Target, the penicillinase repressor from Eubacteriales: MLNTRELDILNILWNSGVPMTSSDIVNAGRGLSQSTVQAVLRKLLNANLVKVSGITHSGNVLSRQYEPEASSKNIILHQFLEDYRNFSNIISKEELLTSIVKLSEDSEKRKNEIKELKKVLANLEKGE

Starting nanobody (VHH), numbered sequentially along the chain: EVQLVESGGGLVQAGGSLRLSCVASGITRDLYFMAWYRQPPGNERDWVATISGDLTFYADSVKGRFTVSRDNAKNTLYLQMNSLEPEDTATYYCWDYYTDIWGQGTLVTVSS

Backbone model:
């Protein structure tokens, strides 16, 4: 299971949309030290949840640039689903879906999300 | 002491199959988050497969041919390798995410 620091770093990488050095991640994060970021990136690299996508100059020193691997999304989602399974007797799938859709405050975005979810549910009914 | 020990390597003809094992000793928790790597002769270590909980991920070069699995009752990680090609020749290593340790490796040689 990924811990809070590992999830925070993956979130920074996914939200950036561009390759980031460890220093870039430190600057984007709150309360993350350089040593923590570098240690986490080493483990995430070994797990193939991030990749080195480039090298850049930082003064006289070469720095690795990191990007997240698509597998990291799947692991994040699975970790949320494991937590949900533990509480599924308390929180129904209907209640969870309703709460997720209500996270969108923009009514037009919410309507589009509902439309796409209806397509997903229809496809699941056919493909199961 | 915590150790990962790979076995099951050997010489096999192209098109053949092998099953690699990685036995974890000194680890008392379930084997949840682990990976297989391989190092072809004279090359860097390449990622092969990852298992995390029920999720599995594979390098493009092995998809559909290799399967990672585990048996927590035996503290063992497996790599089933089918339709082997000469390009699969390498030393295969297992790695544990939590301890950040590597096994010693097991050599797989695929002859044409």
């Amino acid at each position: 299971m990924l811990n809070t620091r590992e999830l925070d770093i993956l979130n920074i990488l996914w939200n950036s949309g561009v390759p980031m050095t460890s220093s870039d991640i430190v600057n984007a994060g709150r309360g993350l030290s350089q040593s923590t970021v570098q240690a986490v990136l080493r483990k995430l690299l070994n797990a193939n949840l991030v990749k080195v996508s480039g090298i850049t100059h930082s003064g006289n020193v070469l720095s690795r640039q990191y990007e997240p691997e698509a597998s990291s999304k799947n692991i994040i989602l699975h970790q949320f689903l494991e937590d949900y399974r533990n509480f599924s007797n308390i929180i129904s799938k209907e209640e969870l879906l309703t709460s997720i859709v209500k996270l969108s405050e923009d009514s037009e975005k919410r309507k589009n999300e509902i439309k796409e979810l209806k397509k997903v549910l229809a496809n699941l009914e056919k493909g199961e | 002491e915590v150790q990962l020990v790979e076995s099951g390597g050997g010489l096999v003809q192209a098109g053949g199959s092998l099953r690699l094992s990685c036995v974890a000793s000194g680890i008392t928790r379930d084997l949840y988050f682990m990976a297989w790597y391989r190092q072809p002769p004279g090359n860097e270590r390449d990622w092969v497969a990852t298992i995390s909980g029920d999720l599995t991920f594979y390098a493009d070069s092995v998809k559909g041919r290799f399967t990672v699995s585990r048996d927590n009752a035996k503290n063992t990680l497996y790599l089933q390798m089918n339709s082997l090609e000469p390009e699969d020749t390498a030393t295969y290593y297992c790695w544990d995410y939590y301890t950040d340790i590597w096994g010693q490796g097991t050599l797989v040689t695929v002859s044409s």

All structures and effects on binding described here are computed predictions, and none has been tested by experiment.

## Variant 1: F57K

After F57K, the binder is predicted to show a large loss in affinity relative to the parent sequence, here the starting design. F57, in CDR2, rests against the target's helical residues S71, N74 and I75. With lysine there, the binder cannot be placed on the target with confidence. A flexible, charged side chain is probably a poor cover for the nonpolar I75. F57 stays.

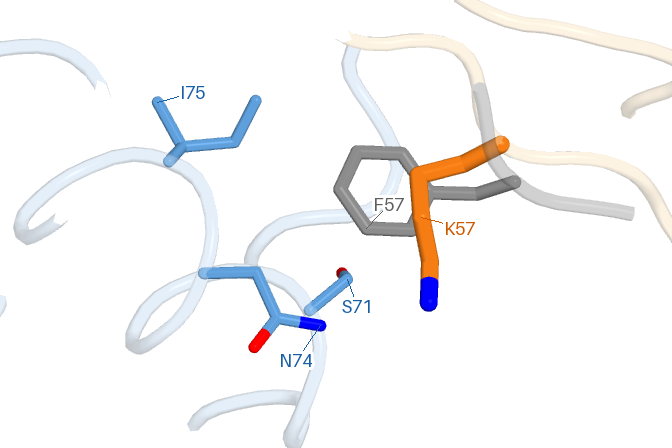
F57K beside target S71, N74 and I75, with the old side chain in gray, the new one in orange and the target's residues in blue. Dashes in these pictures mark polar contacts in a single prediction; the text counts only contacts that most of the models share.

## Variant 2: D54L

Versus the parent sequence, D54L is predicted to bind worse. D54, in CDR2, only grazes target H78. Leucine settles against that histidine, and binder Y98 gains contact with target M1. The added contacts do not explain the loss, though this position may prefer a polar side chain. The replacement is dropped.

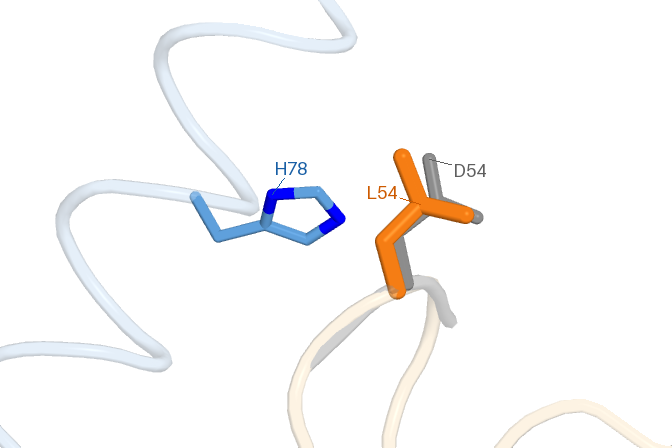
D54L next to target H78.

## Variant 3: F57L

Under F57L, modelled affinity for the target holds about steady. Leucine keeps target N74 and I75 but no longer reaches S71. Elsewhere, binder D54 and D100 gain hydrogen bonds to target H78 and N46, respectively, while binder F33 loses target A47 and L49, and binder S52 loses I75. These shifts may roughly cancel, and the result suggests that position 57 does not need an aromatic ring. The parent sequence is unchanged.

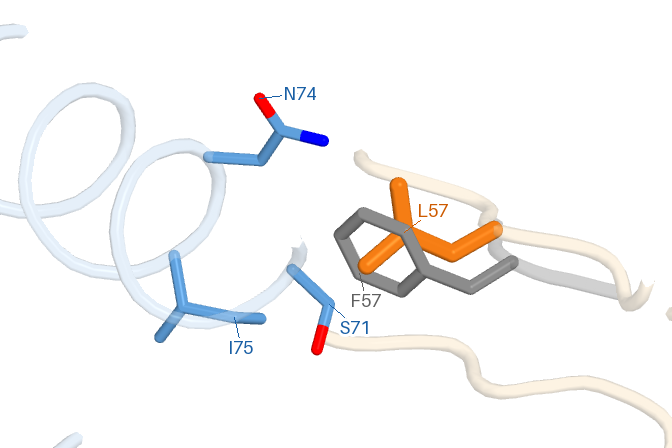
F57L with target S71, N74 and I75.

## Variant 4: Y98W

For Y98W, the computed effect on binding is roughly neutral. Y98, in CDR3, has only a glancing contact with target K43, whereas tryptophan lies against target M1. The larger ring finds a partner at the target's N-terminus but apparently gains little from it. Y98 is retained.

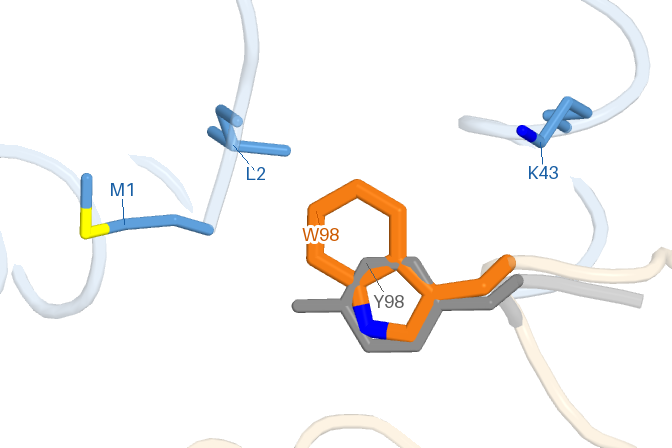
Y98W near target M1, L2 and K43.

## Variant 5: S52L

Were the binder to take on S52L, the expected result would be a large loss of binding. S52, in CDR2, sits against target I75, and the leucine variant yields no reliable complex. Leucine would ordinarily suit an isoleucine neighbor, so the likely problem is space: binder F33, L55 and F57 already gather around the same residue. Serine stays.

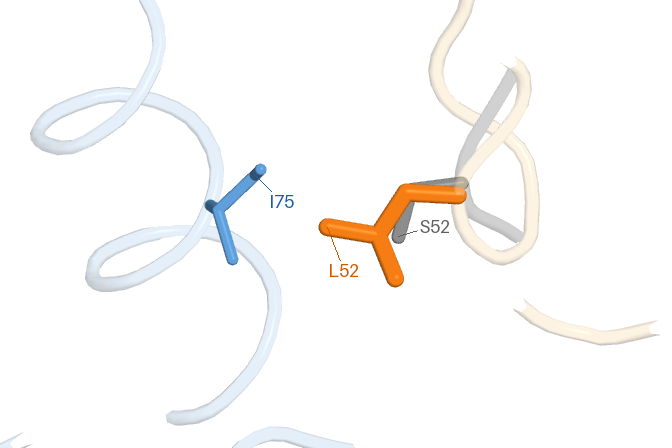
S52L beside target I75.

## Variant 6: Y97Q

Against this target, Y97Q is predicted to be strongly unfavorable. Y97, in CDR3, contacts target L2, E6, K43 and A47 and forms a hydrogen bond with E6. No dependable binding arrangement emerges with glutamine. It can still form hydrogen bonds, so the missing feature is probably the broad ring that spans these residues. The replacement is not kept.

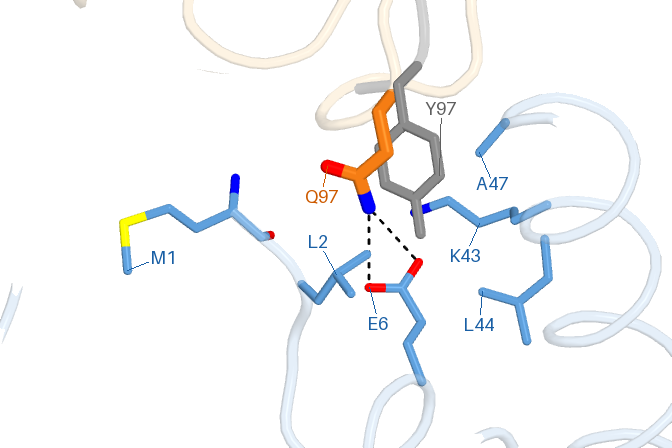
Y97Q among target M1, L2, E6, K43, L44 and A47.

## Variant 7: F57I

After F57I, the binder is predicted to gain affinity over the parent sequence. Isoleucine keeps target S71 and I75 and gives up N74. Binder Y32 adds packing against target E82, while binder F33 loses target L49 and binder S52 loses I75.

Leucine, of the same size, brings no predicted gain here, so shape seems to matter along with nonpolar character. Branching close to the backbone may fit this helix surface better. F57I is carried into the parent sequence.

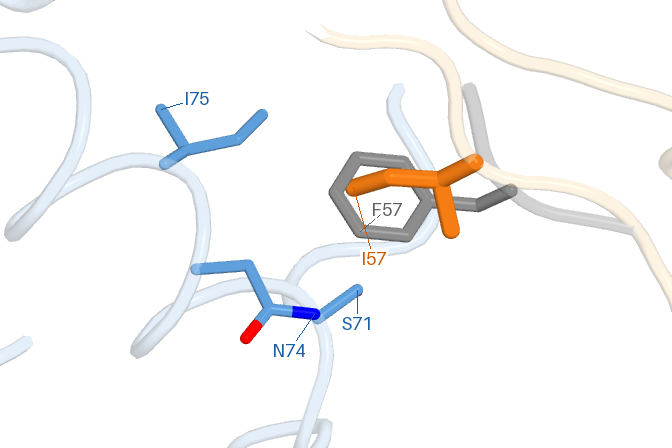
F57I with target S71, N74 and I75.

## Variant 8: Y97W

Versus the parent sequence, Y97W is modelled to bind better. In that parent, Y97 contacts target E6, K43 and A47, with a hydrogen bond to E6 and another from its backbone to K43. Tryptophan gives up the bond to E6, keeps the rest and adds target L2 and L44. Binder W95 also gains target K43, and binder W102 gains N46.

Wider nonpolar coverage appears to be worth more here than the tyrosine's hydrogen bond. Y97W joins F57I in the parent sequence.

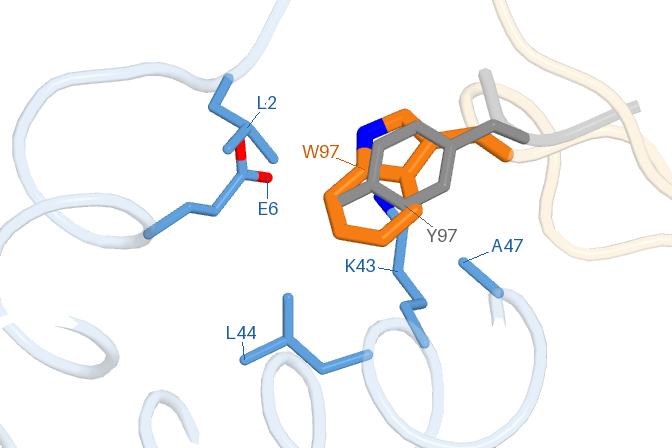
Y97W among target L2, E6, K43, L44 and A47.

## Variant 9: L55R

Under L55R, predicted affinity for the target drops sharply. L55, in CDR2, lies across target N74, I75 and H78, and arginine keeps only H78. Binder F33 and I57 lose their hold on I75 as well. The long, charged side chain seems to disrupt the whole nonpolar cluster around that residue. L55 stays.

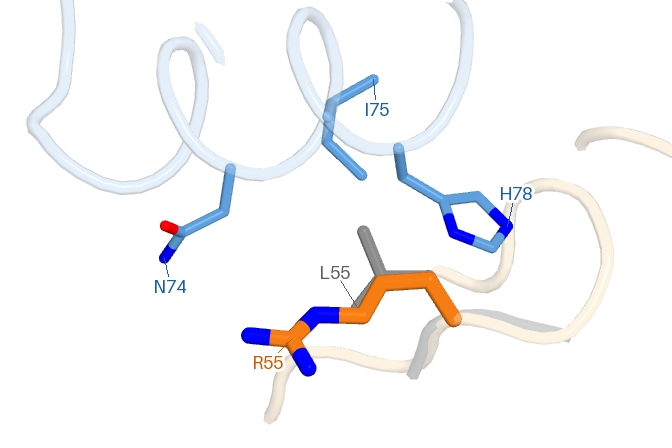
L55R beside target N74, I75 and H78.

## Variant 10: Y98L

For Y98L, the computed effect on binding is highly unfavorable. In the current parent sequence, Y98 forms a hydrogen bond with the backbone of target M1. Leucine loses it and merely brushes target K43, while binder F33 loses contact with target L2. Given that tryptophan is tolerated in the starting design, an aromatic ring here may help organize the interface near the target's N-terminus. Y98 is kept.

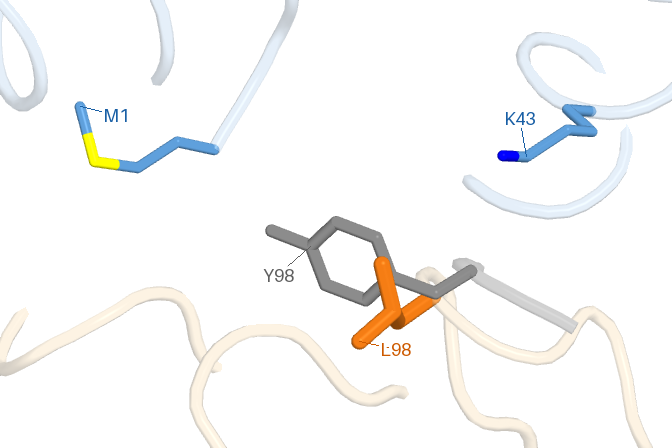
Y98L near target M1 and K43.

## Variant 11: F33Y

Were the binder to take on F33Y, the predicted result would be a severe loss of binding. F33, in CDR1, touches target L2, A47 and I75, all nonpolar. With tyrosine, the binder has no trustworthy placement on the target. The added hydroxyl may crowd the site or be buried without a hydrogen-bond partner. The parent sequence is unchanged.

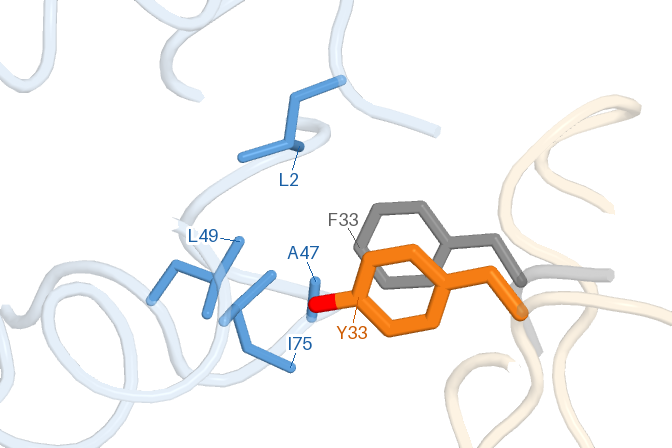
F33Y among target L2, A47, L49 and I75.

## Variant 12: F33M

Against this target, F33M is predicted to be favorable. Methionine keeps target L2 and I75 but loses A47, and binder Y98 loses its hydrogen bond to the backbone of target M1. The contacts alone do not explain the gain. Taken with the tyrosine result, it suggests a tight nonpolar space that a flexible chain fills more comfortably than a rigid ring. F33M is carried forward with F57I and Y97W.

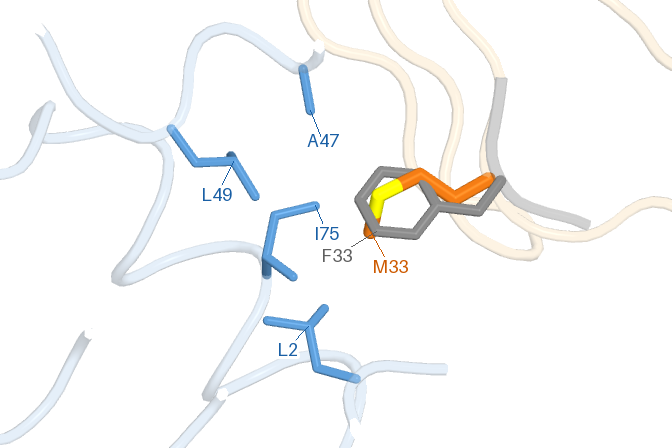
F33M among target L2, A47, L49 and I75.

## Variant 13: Y32L

After Y32L, the binder is expected to lose affinity relative to the parent sequence. Y32, in CDR1, leans on target M1 and E82 and forms a hydrogen bond with E82. Leucine makes no consistent contact with the target, probably because it lacks both the reach of the ring and a hydroxyl to offer the carboxylate. Y32 stays.

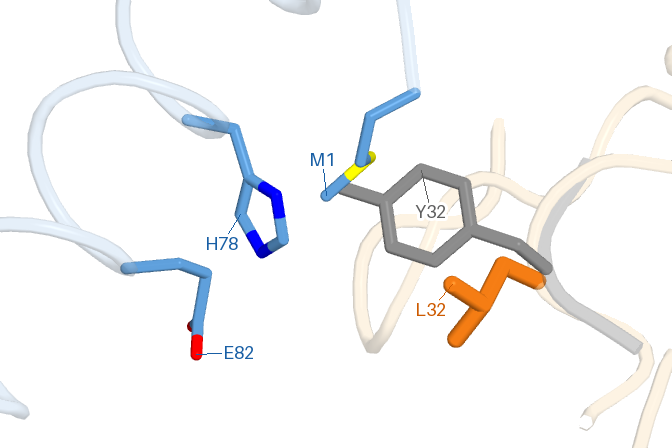
Y32L near target M1, H78 and E82.

## Variant 14: G53F

Versus the parent sequence, G53F is predicted to bind about equally well. G53, in CDR2, scarcely meets target H78 and E82, while phenylalanine covers both and target M1. Binder M33 gains target A47, and binder Y98 recovers its bond to the M1 backbone. However, binder Y32 loses both its packing and its hydrogen bond with E82, so the new ring seems to trade one set of interactions for another. Glycine is retained.

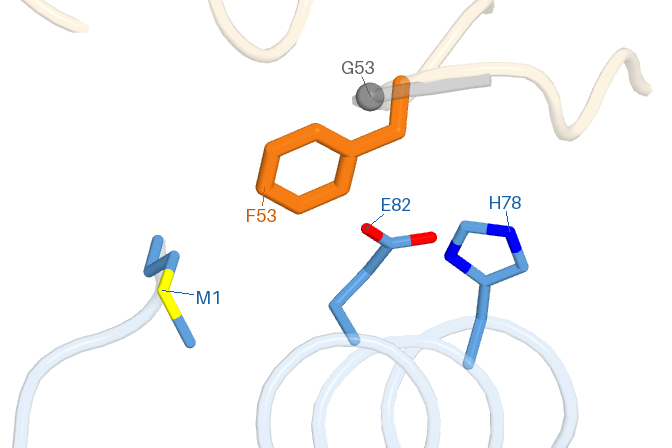
G53F with target M1, H78 and E82.

## Variant 15: D54F

Under D54F, computed affinity for the target goes down. D54 now forms a hydrogen bond with target H78 but sits near the like charge of target E82. Phenylalanine removes that charge, lies against H78 and bonds to it through the backbone. As with leucine, the contacts do not account for the loss, which again suggests that a hydrophobic side chain is costly here. The replacement is dropped.

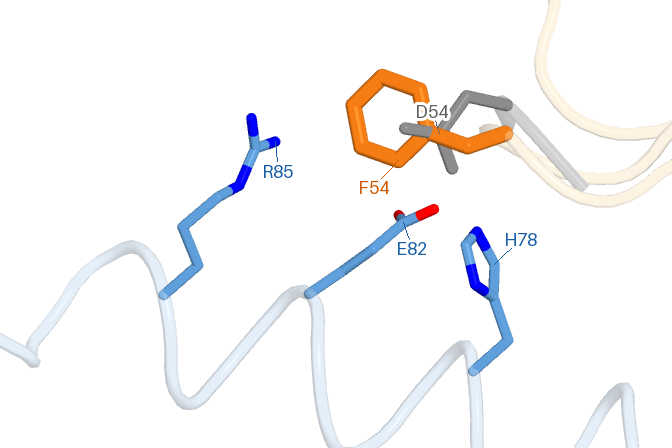
D54F near target H78, E82 and R85.

## Variant 16: W97P

For W97P, the predicted effect on binding is strongly unfavorable. W97 spans target L2, E6, K43, L44 and A47, and its backbone forms a hydrogen bond with K43. The proline variant gives no convincing complex. Proline removes the large aromatic surface and constrains the CDR3 backbone, and either change could be responsible. W97 stays.

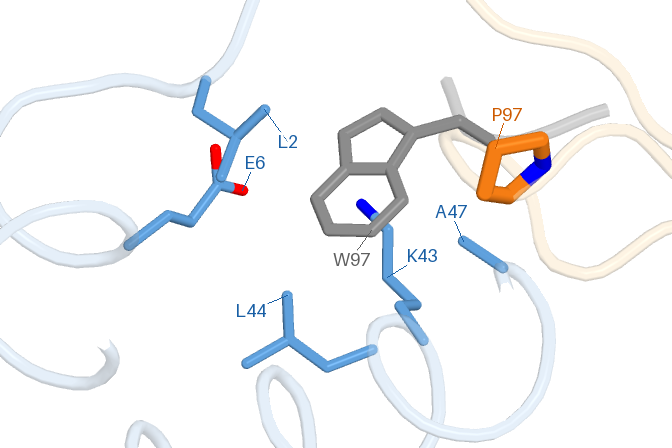
W97P, laid onto the parent sequence's pose, with target L2, E6, K43, L44 and A47.

## Variant 17: D54E

Were the binder to take on D54E, the expected result would be little change in binding. Aspartate bonds to target H78 and lies close to E82. The longer glutamate holds H78 through its backbone and forms a salt bridge with target R85. The cost of desolvating and ordering two flexible side chains may offset the new attraction. D54 is retained.

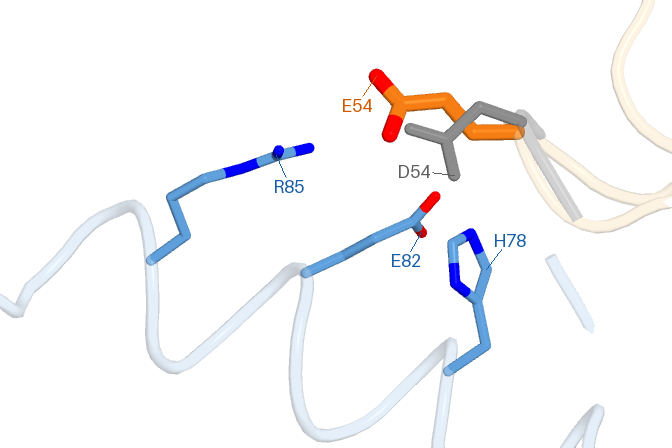
D54E with target H78, E82 and R85.

## Variant 18: D54T

Against this target, D54T has essentially no predicted effect. Threonine keeps the hydrogen bond to target H78 and removes the negative charge near target E82, which suggests that the repulsion costs little. Across the replacements at position 54, polarity seems to matter more than charge. The parent sequence is unchanged.

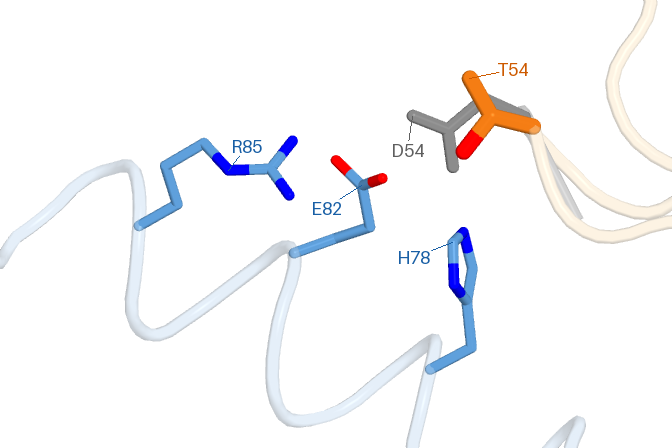
D54T beside target H78, E82 and R85.

## The resulting design

The best design overall carries F33M, F57I and Y97W. It is predicted to bind far better than the starting nanobody, with moderate confidence in the modelled interface.

Final sequence: EVQLVESGGGLVQAGGSLRLSCVASGITRDLYMMAWYRQPPGNERDWVATISGDLTIYADSVKGRFTVSRDNAKNTLYLQMNSLEPEDTATYYCWDWYTDIWGQGTLVTVSS

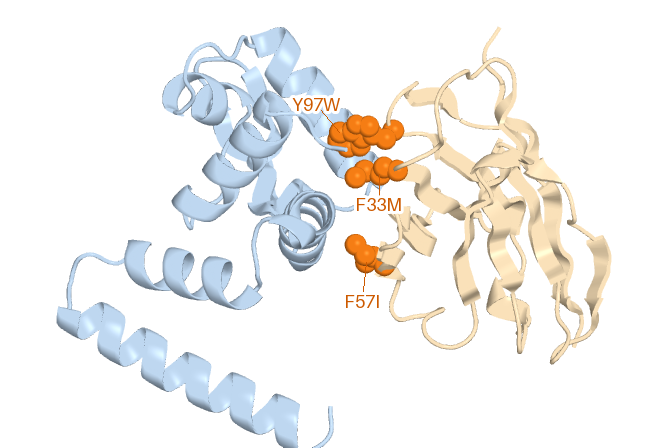
The whole final complex, with the target in pale blue, the binder in pale orange and the side chains that differ from the start as orange spheres.

## What the target wants from a binder

The predictions favor an interface built around two largely nonpolar patches. The first, around target L2, L44 and A47 and flanked by E6 and K43, takes a broad aromatic ring at binder position 97, with tryptophan the best of those tried. The second centers on target I75 and favors well-fitted nonpolar chains from the binder: methionine at 33, leucine at 55 and isoleucine at 57, with a small residue at 52.

Around these patches, the predictions favor tyrosine at binder position 32 for target E82, an aromatic residue at 98, and a polar residue at 54 beside target H78. Binder Y37, W47, T50, W95, D100 and W102 contact the target's stretch from R42 to N48, including a salt bridge from D100 to R42, but no variant tests their importance.

The replacements to avoid are positive charges at binder positions 55 and 57, tyrosine at 33, added bulk at 52, hydrophobic residues at 54, and those that remove the ring at 32, 97 or 98. Extra contacts from phenylalanine at 53, glutamate at 54 or tryptophan at 98 are tolerated but bring no predicted gain.